Client: The target is a DUF4232 domain-containing protein from Streptomyces.

Target sequence: MLEDGGTTATIVLMNKGSYSCRIGGFPGVDLTSMNGDERWSLVRSSQKWSPVEVEAGQSTEFTLNLAFTGEQEGLYQPAWVEITPPDETKALKIEWPWETGTLVDQRSATHPGTFVNPIG

Starting binder: GLILEYNADGSIIVFDEDLPNLEPLPDREESRDGDTSTVTATVNGRRRRFRAENADPDVRFRIRIR

Consultant: Every structure and outcome here is a model's prediction of the interface, not a laboratory measurement.

Client: What happens with R48M+I65Y?

Consultant: The calculation strongly disfavors it, and no reliable pose emerges. In the parent, the binder's strand residue Arg48 hydrogen-bonds to the backbone of target Pro97 and lies against Glu99, while Ile65, on another strand, rests on target Pro97 and Trp98. Methionine cannot make that bond and tyrosine may be too bulky, but their effects cannot be separated.

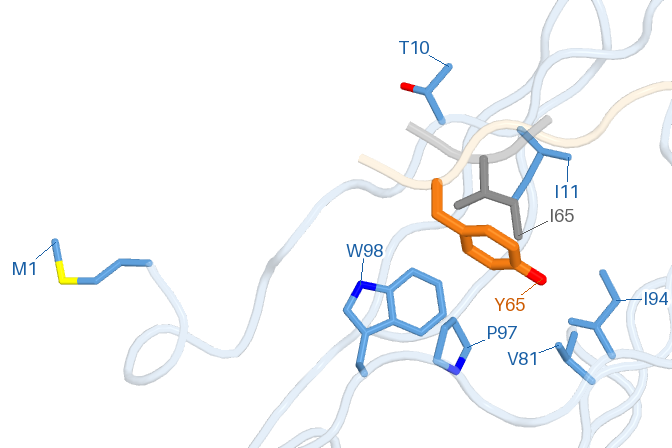
I65Y near target Pro97 and Trp98, with the old side chain gray, the new one orange and target residues blue. Dashes in these pictures mark polar contacts in a single prediction; only those that persist from model to model count as bonds in the text.

Client: And L4A+F61V?

Consultant: This mutant is disfavored. Binder Phe61, on a strand, covers target Leu13, Met14, Asn15, Cys21 and Ile23. With valine there, the pose shifts and the side chain meets target Leu92 instead. Ala4 loses leucine's faint contact with target Pro97. Losing the ring is the likelier cause, though it is not isolated.

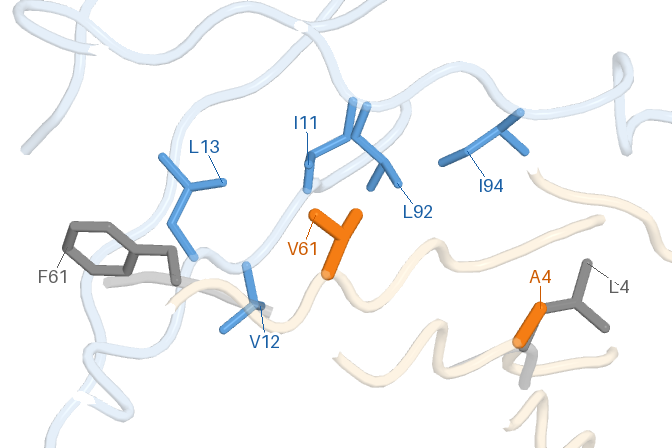
L4A+F61V with target Val12, Leu13 and Leu92, the old binder overlaid on the new pose.

Client: How does R48Y+R66D fare?

Consultant: It is heavily disfavored, with no dependable pose. Besides replacing Arg48, it reverses the charge of the binder's terminal Arg66, which pairs backbones with target Thr10 and forms a salt bridge with target Glu61. Aspartate could repel that glutamate, but either mutation may be responsible.

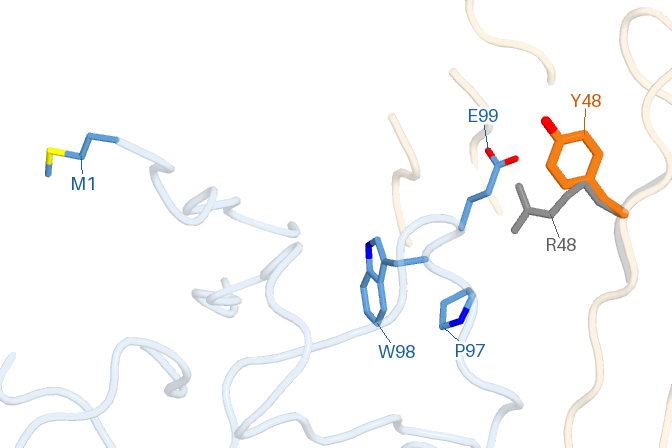
R48Y beside target Pro97, Trp98 and Glu99.

Client: What about F50R?

Consultant: The calculation strongly disfavors it and cannot place the binder with confidence. The binder's strand residue Phe50 only grazes target Glu95 and Pro97, so contacts explain little. Its ring may support the binder's own fold, where a charge would fit poorly.

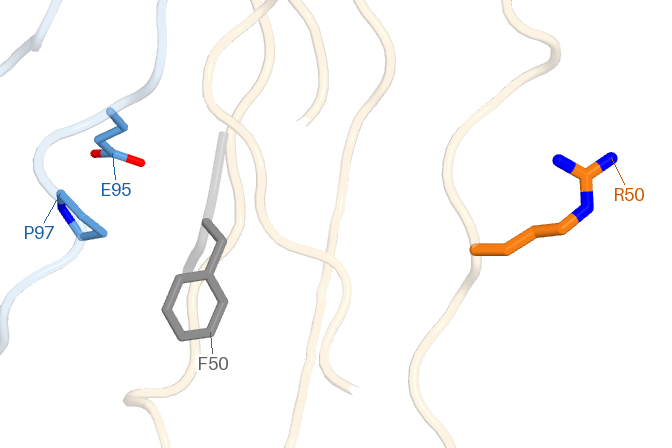
F50R near target Glu95 and Pro97, overlaid on the parent's pose.

Client: And R48W?

Consultant: It is disfavored. Tryptophan still lies against target Glu99 but loses the hydrogen bond to Pro97's backbone. This acidic spot seems to suit arginine's flexible, positive side chain better.

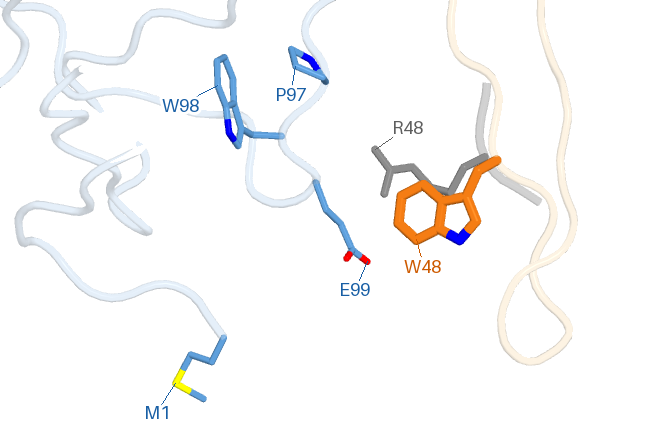
R48W beside target Pro97 and Glu99.

Client: What does R49M do?

Consultant: The calculation disfavors it. On the same binder strand, Arg49 forms a salt bridge with target Glu95, which neutral methionine merely brushes. Binder Arg51 also loses a backbone hydrogen bond to Glu95, so the charge pair may help seat the strand.

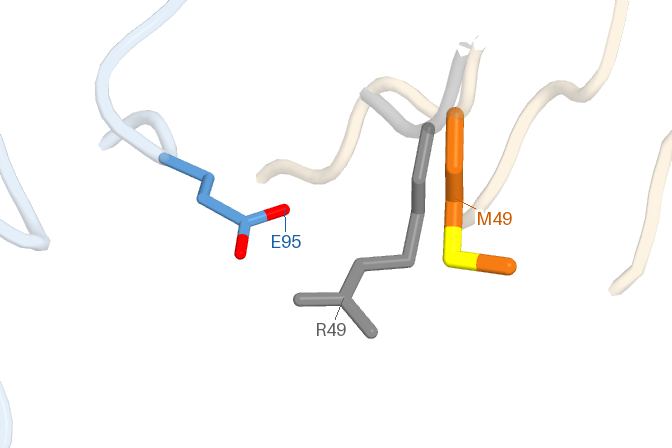
R49M beside target Glu95.

Client: What about F61T+R64K?

Consultant: That pair is disfavored. The pose shifts, and Thr61 touches target Leu13 and Leu92 in place of phenylalanine's broad patch. Binder Arg64 pairs backbones with target Val12, but Lys64 pairs with Thr10, suggesting the strand has slipped. A small residue at 61 again accompanies a shift, again alongside another mutation.

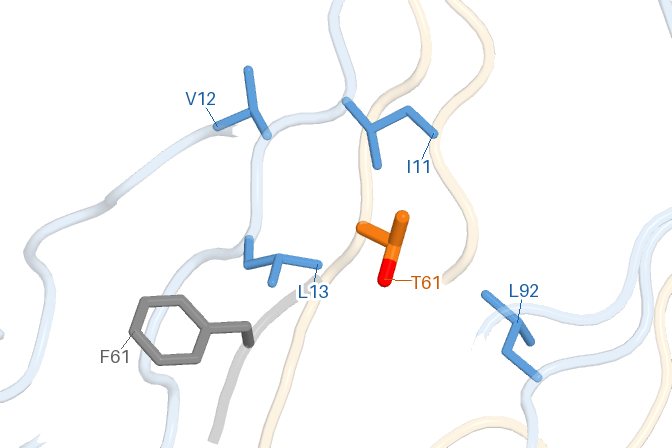
F61T with target Val12, Leu13 and Leu92, the old binder overlaid on the new pose.

Client: And D56N?

Consultant: The calculation is essentially indifferent. This binder loop residue leans on target Lys90 as either aspartate or asparagine, so its charge appears dispensable.

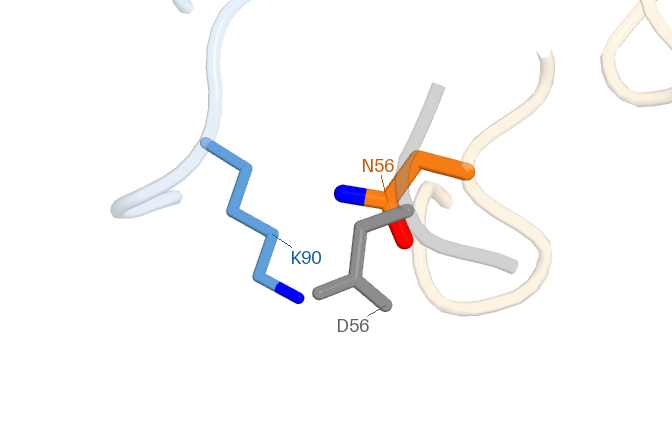
D56N beside target Lys90.

Client: How about L2Y?

Consultant: It comes out level with the parent. Leu2, on the binder's first strand, has no lasting target contact. Tyrosine reaches target Glu99 and hydrogen-bonds to Pro97's backbone, yet these additions bring no clear advantage.

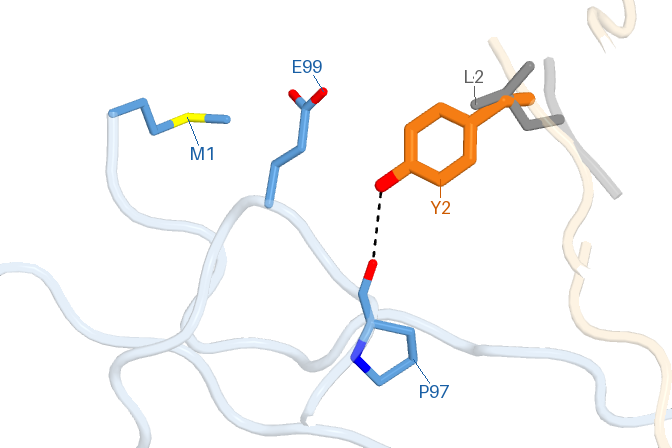
L2Y near target Met1, Pro97 and Glu99.

Client: And L22F?

Consultant: It is favored by the calculation and becomes the parent. Neither side chain at this binder loop position makes steady target contact, so the interface offers no explanation. The ring might improve the binder's own packing.

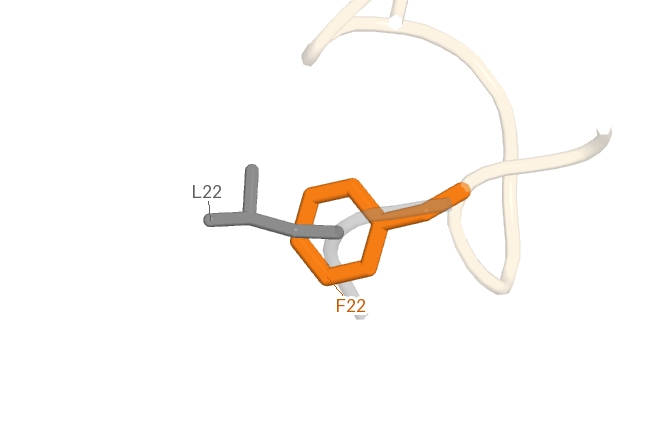
L22F, with no target residue close enough to draw.

Client: What happens with I65A?

Consultant: The calculation disfavors it. Binder Ile65 sits against target Pro97 and Trp98, whereas alanine only skims them and Thr10. Binder Leu4 and Arg66 gain contacts nearby, but these apparently cannot replace isoleucine's hydrophobic bulk.

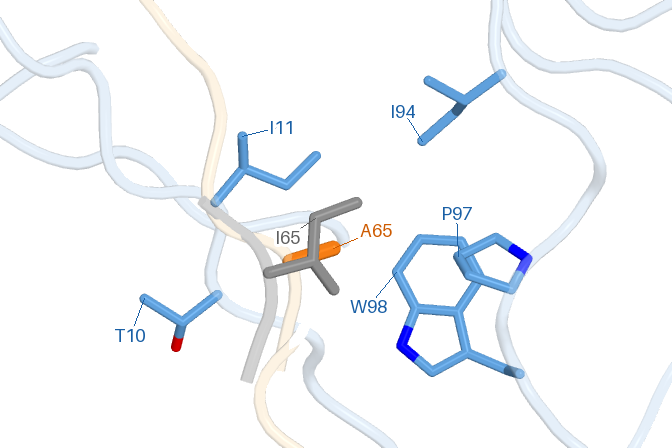
I65A near target Thr10, Pro97 and Trp98.

Client: What about I13E?

Consultant: This mutant is favored and takes over as parent, keeping L22F. Position 13, on the binder's second strand, has no steady target contact before or after. Glutamate may suit an exposed position, but that is conjecture.

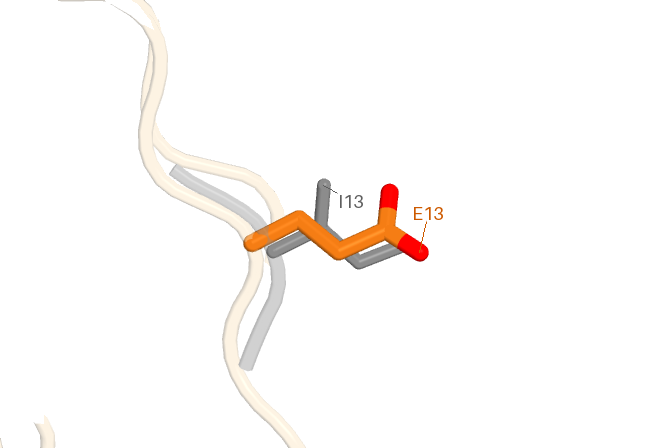
I13E, with no target residue close enough to draw.

Client: And T40S+V59S?

Consultant: The calculation favors it, and both mutations join the parent. The binder's loop residue Val59 rests on target Lys90 and Leu92. Serine instead hydrogen-bonds to target Glu88 and, through its backbone, to Lys16, plausibly suiting these charged loops. Elsewhere, binder Leu4, Glu5 and Tyr6 gain contacts with target Met1, Met14 and Leu92, respectively, while binder Asp56 loses a salt bridge to Lys90. Strand position 40 makes no steady target contact, though its contribution cannot be excluded.

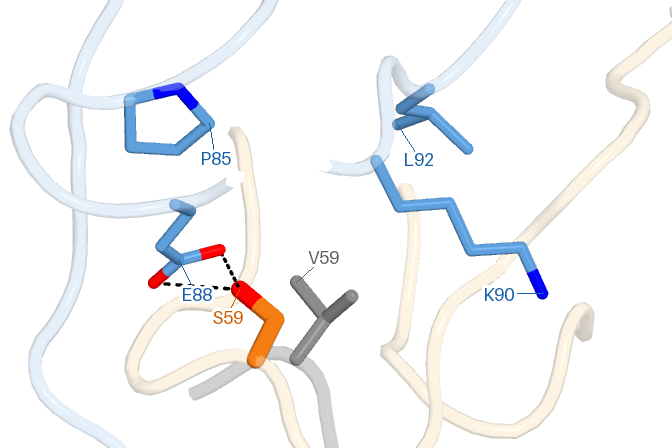
V59S among target Glu88, Lys90 and Leu92.

Client: How does F50R+R62L fare?

Consultant: It is strongly disfavored, leaving no trustworthy pose. The binder's strand residue Arg62 pairs backbones with target Met14 and lies along Met14 and Lys16. F50R alone also abolished a reliable pose, so this says little about leucine.

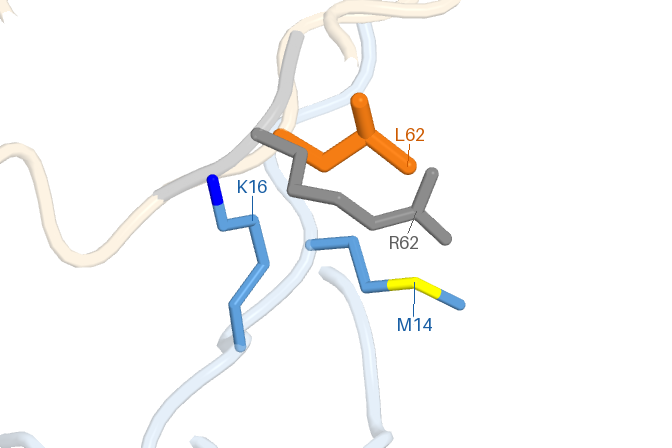
R62L beside target Met14 and Lys16.

Client: And R62K?

Consultant: The calculation has no real preference. Lysine keeps the backbone pairing and side-chain contact with target Met14, though it no longer touches Lys16. Either long, basic side chain seems adequate.

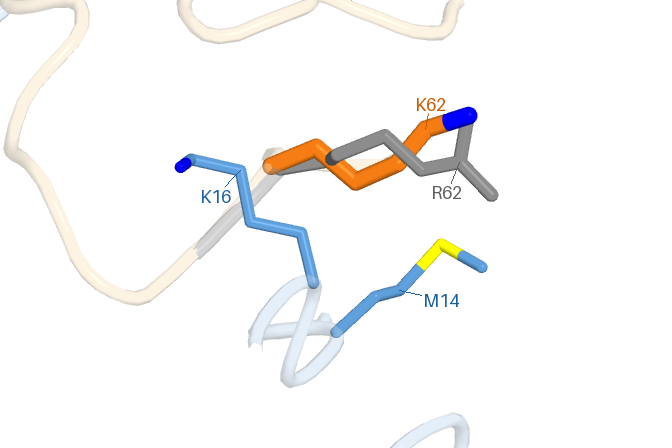
R62K beside target Met14 and Lys16.

Client: What about I63L?

Consultant: It is disfavored. The binder's strand residue Ile63 nestles against target Leu13, Ile83 and Leu92, and leucine loses Leu92. Hydrogen bonds from binder Asn54, Pro57 and Arg60 to target Ala91, Lys16 and Pro86, respectively, also disappear. Shape seems to matter here, since both side chains are equally large and hydrophobic.

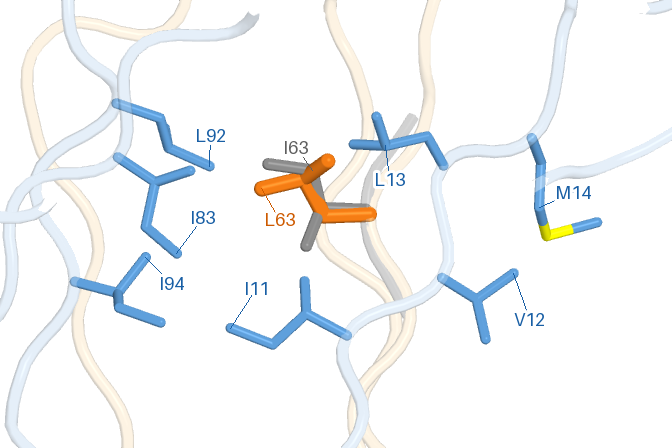
I63L among target Leu13, Ile83 and Leu92.

Client: And F50M+R51Y?

Consultant: The calculation disfavors it by a wide margin. Met50 grazes target Glu95 as phenylalanine does. Tyr51 keeps arginine's contacts with target Trp80 and Glu95 and the backbone pairing, but loses the salt bridge and a further hydrogen bond to Glu95. Binder Arg48 also loses its salt bridge to target Glu99. The missing charge, the missing Phe50 ring or both could be responsible.

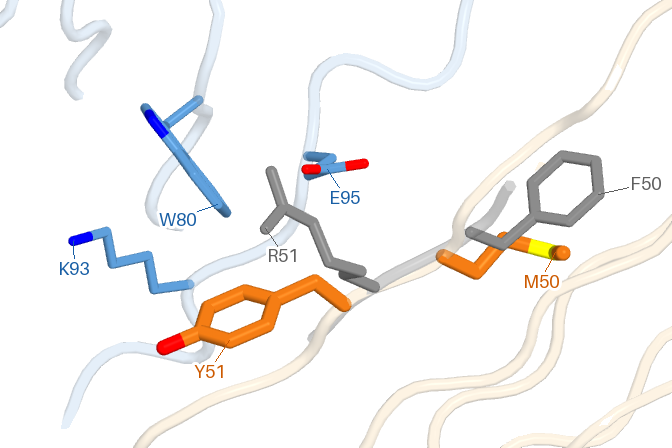
F50M+R51Y near target Trp80, Lys93 and Glu95.

Client: Which design is best overall?

Consultant: The one carrying I13E+L22F+T40S+V59S. The calculation favors it far above the start and predicts its interface confidently.

Final binder: GLILEYNADGSIEVFDEDLPNFEPLPDREESRDGDTSTVSATVNGRRRRFRAENADPDSRFRIRIR

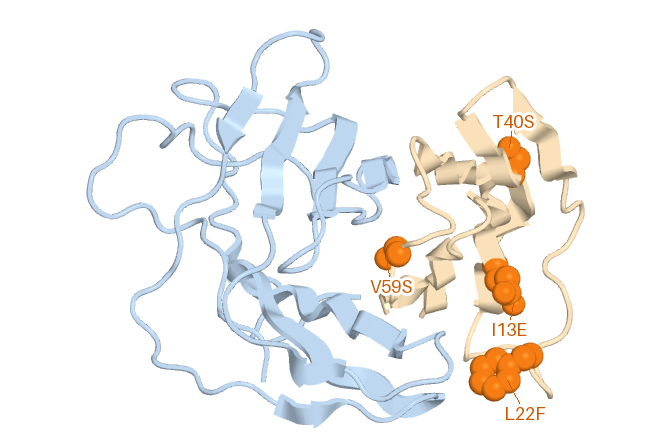
The final complex, with the target pale blue, the binder pale orange and side chains differing from the start as orange spheres.

Client: So what does this target want from a binder?

Consultant: The predictions favor two binder strands pairing backbones with the target: Arg51 and Glu53 with target Glu95 and Lys93, and Arg62 and Arg64 with target Met14 and Val12.

Along the first, they favor complementary charges: arginines at 48, 49 and probably 51 facing target Glu99 and Glu95, with Glu53 retained opposite Lys93. Along the second, they favor well-fitted hydrophobic side chains: isoleucine at 63 against target Leu13, Ile83 and Leu92, isoleucine at 65 against Pro97 and Trp98, and probably phenylalanine at 61 over Leu13 and Ile23. In the connecting loop, a small polar residue at 59 appears to suit target Glu88.

Binder positions 2, 56 and 62 tolerate the replacements tried, and positions away from the interface, such as 13 and 22, can help. The predictions argue against neutralizing the arginines facing the acidic patch, shrinking or reshaping the hydrophobic anchors, and putting arginine in place of Phe50.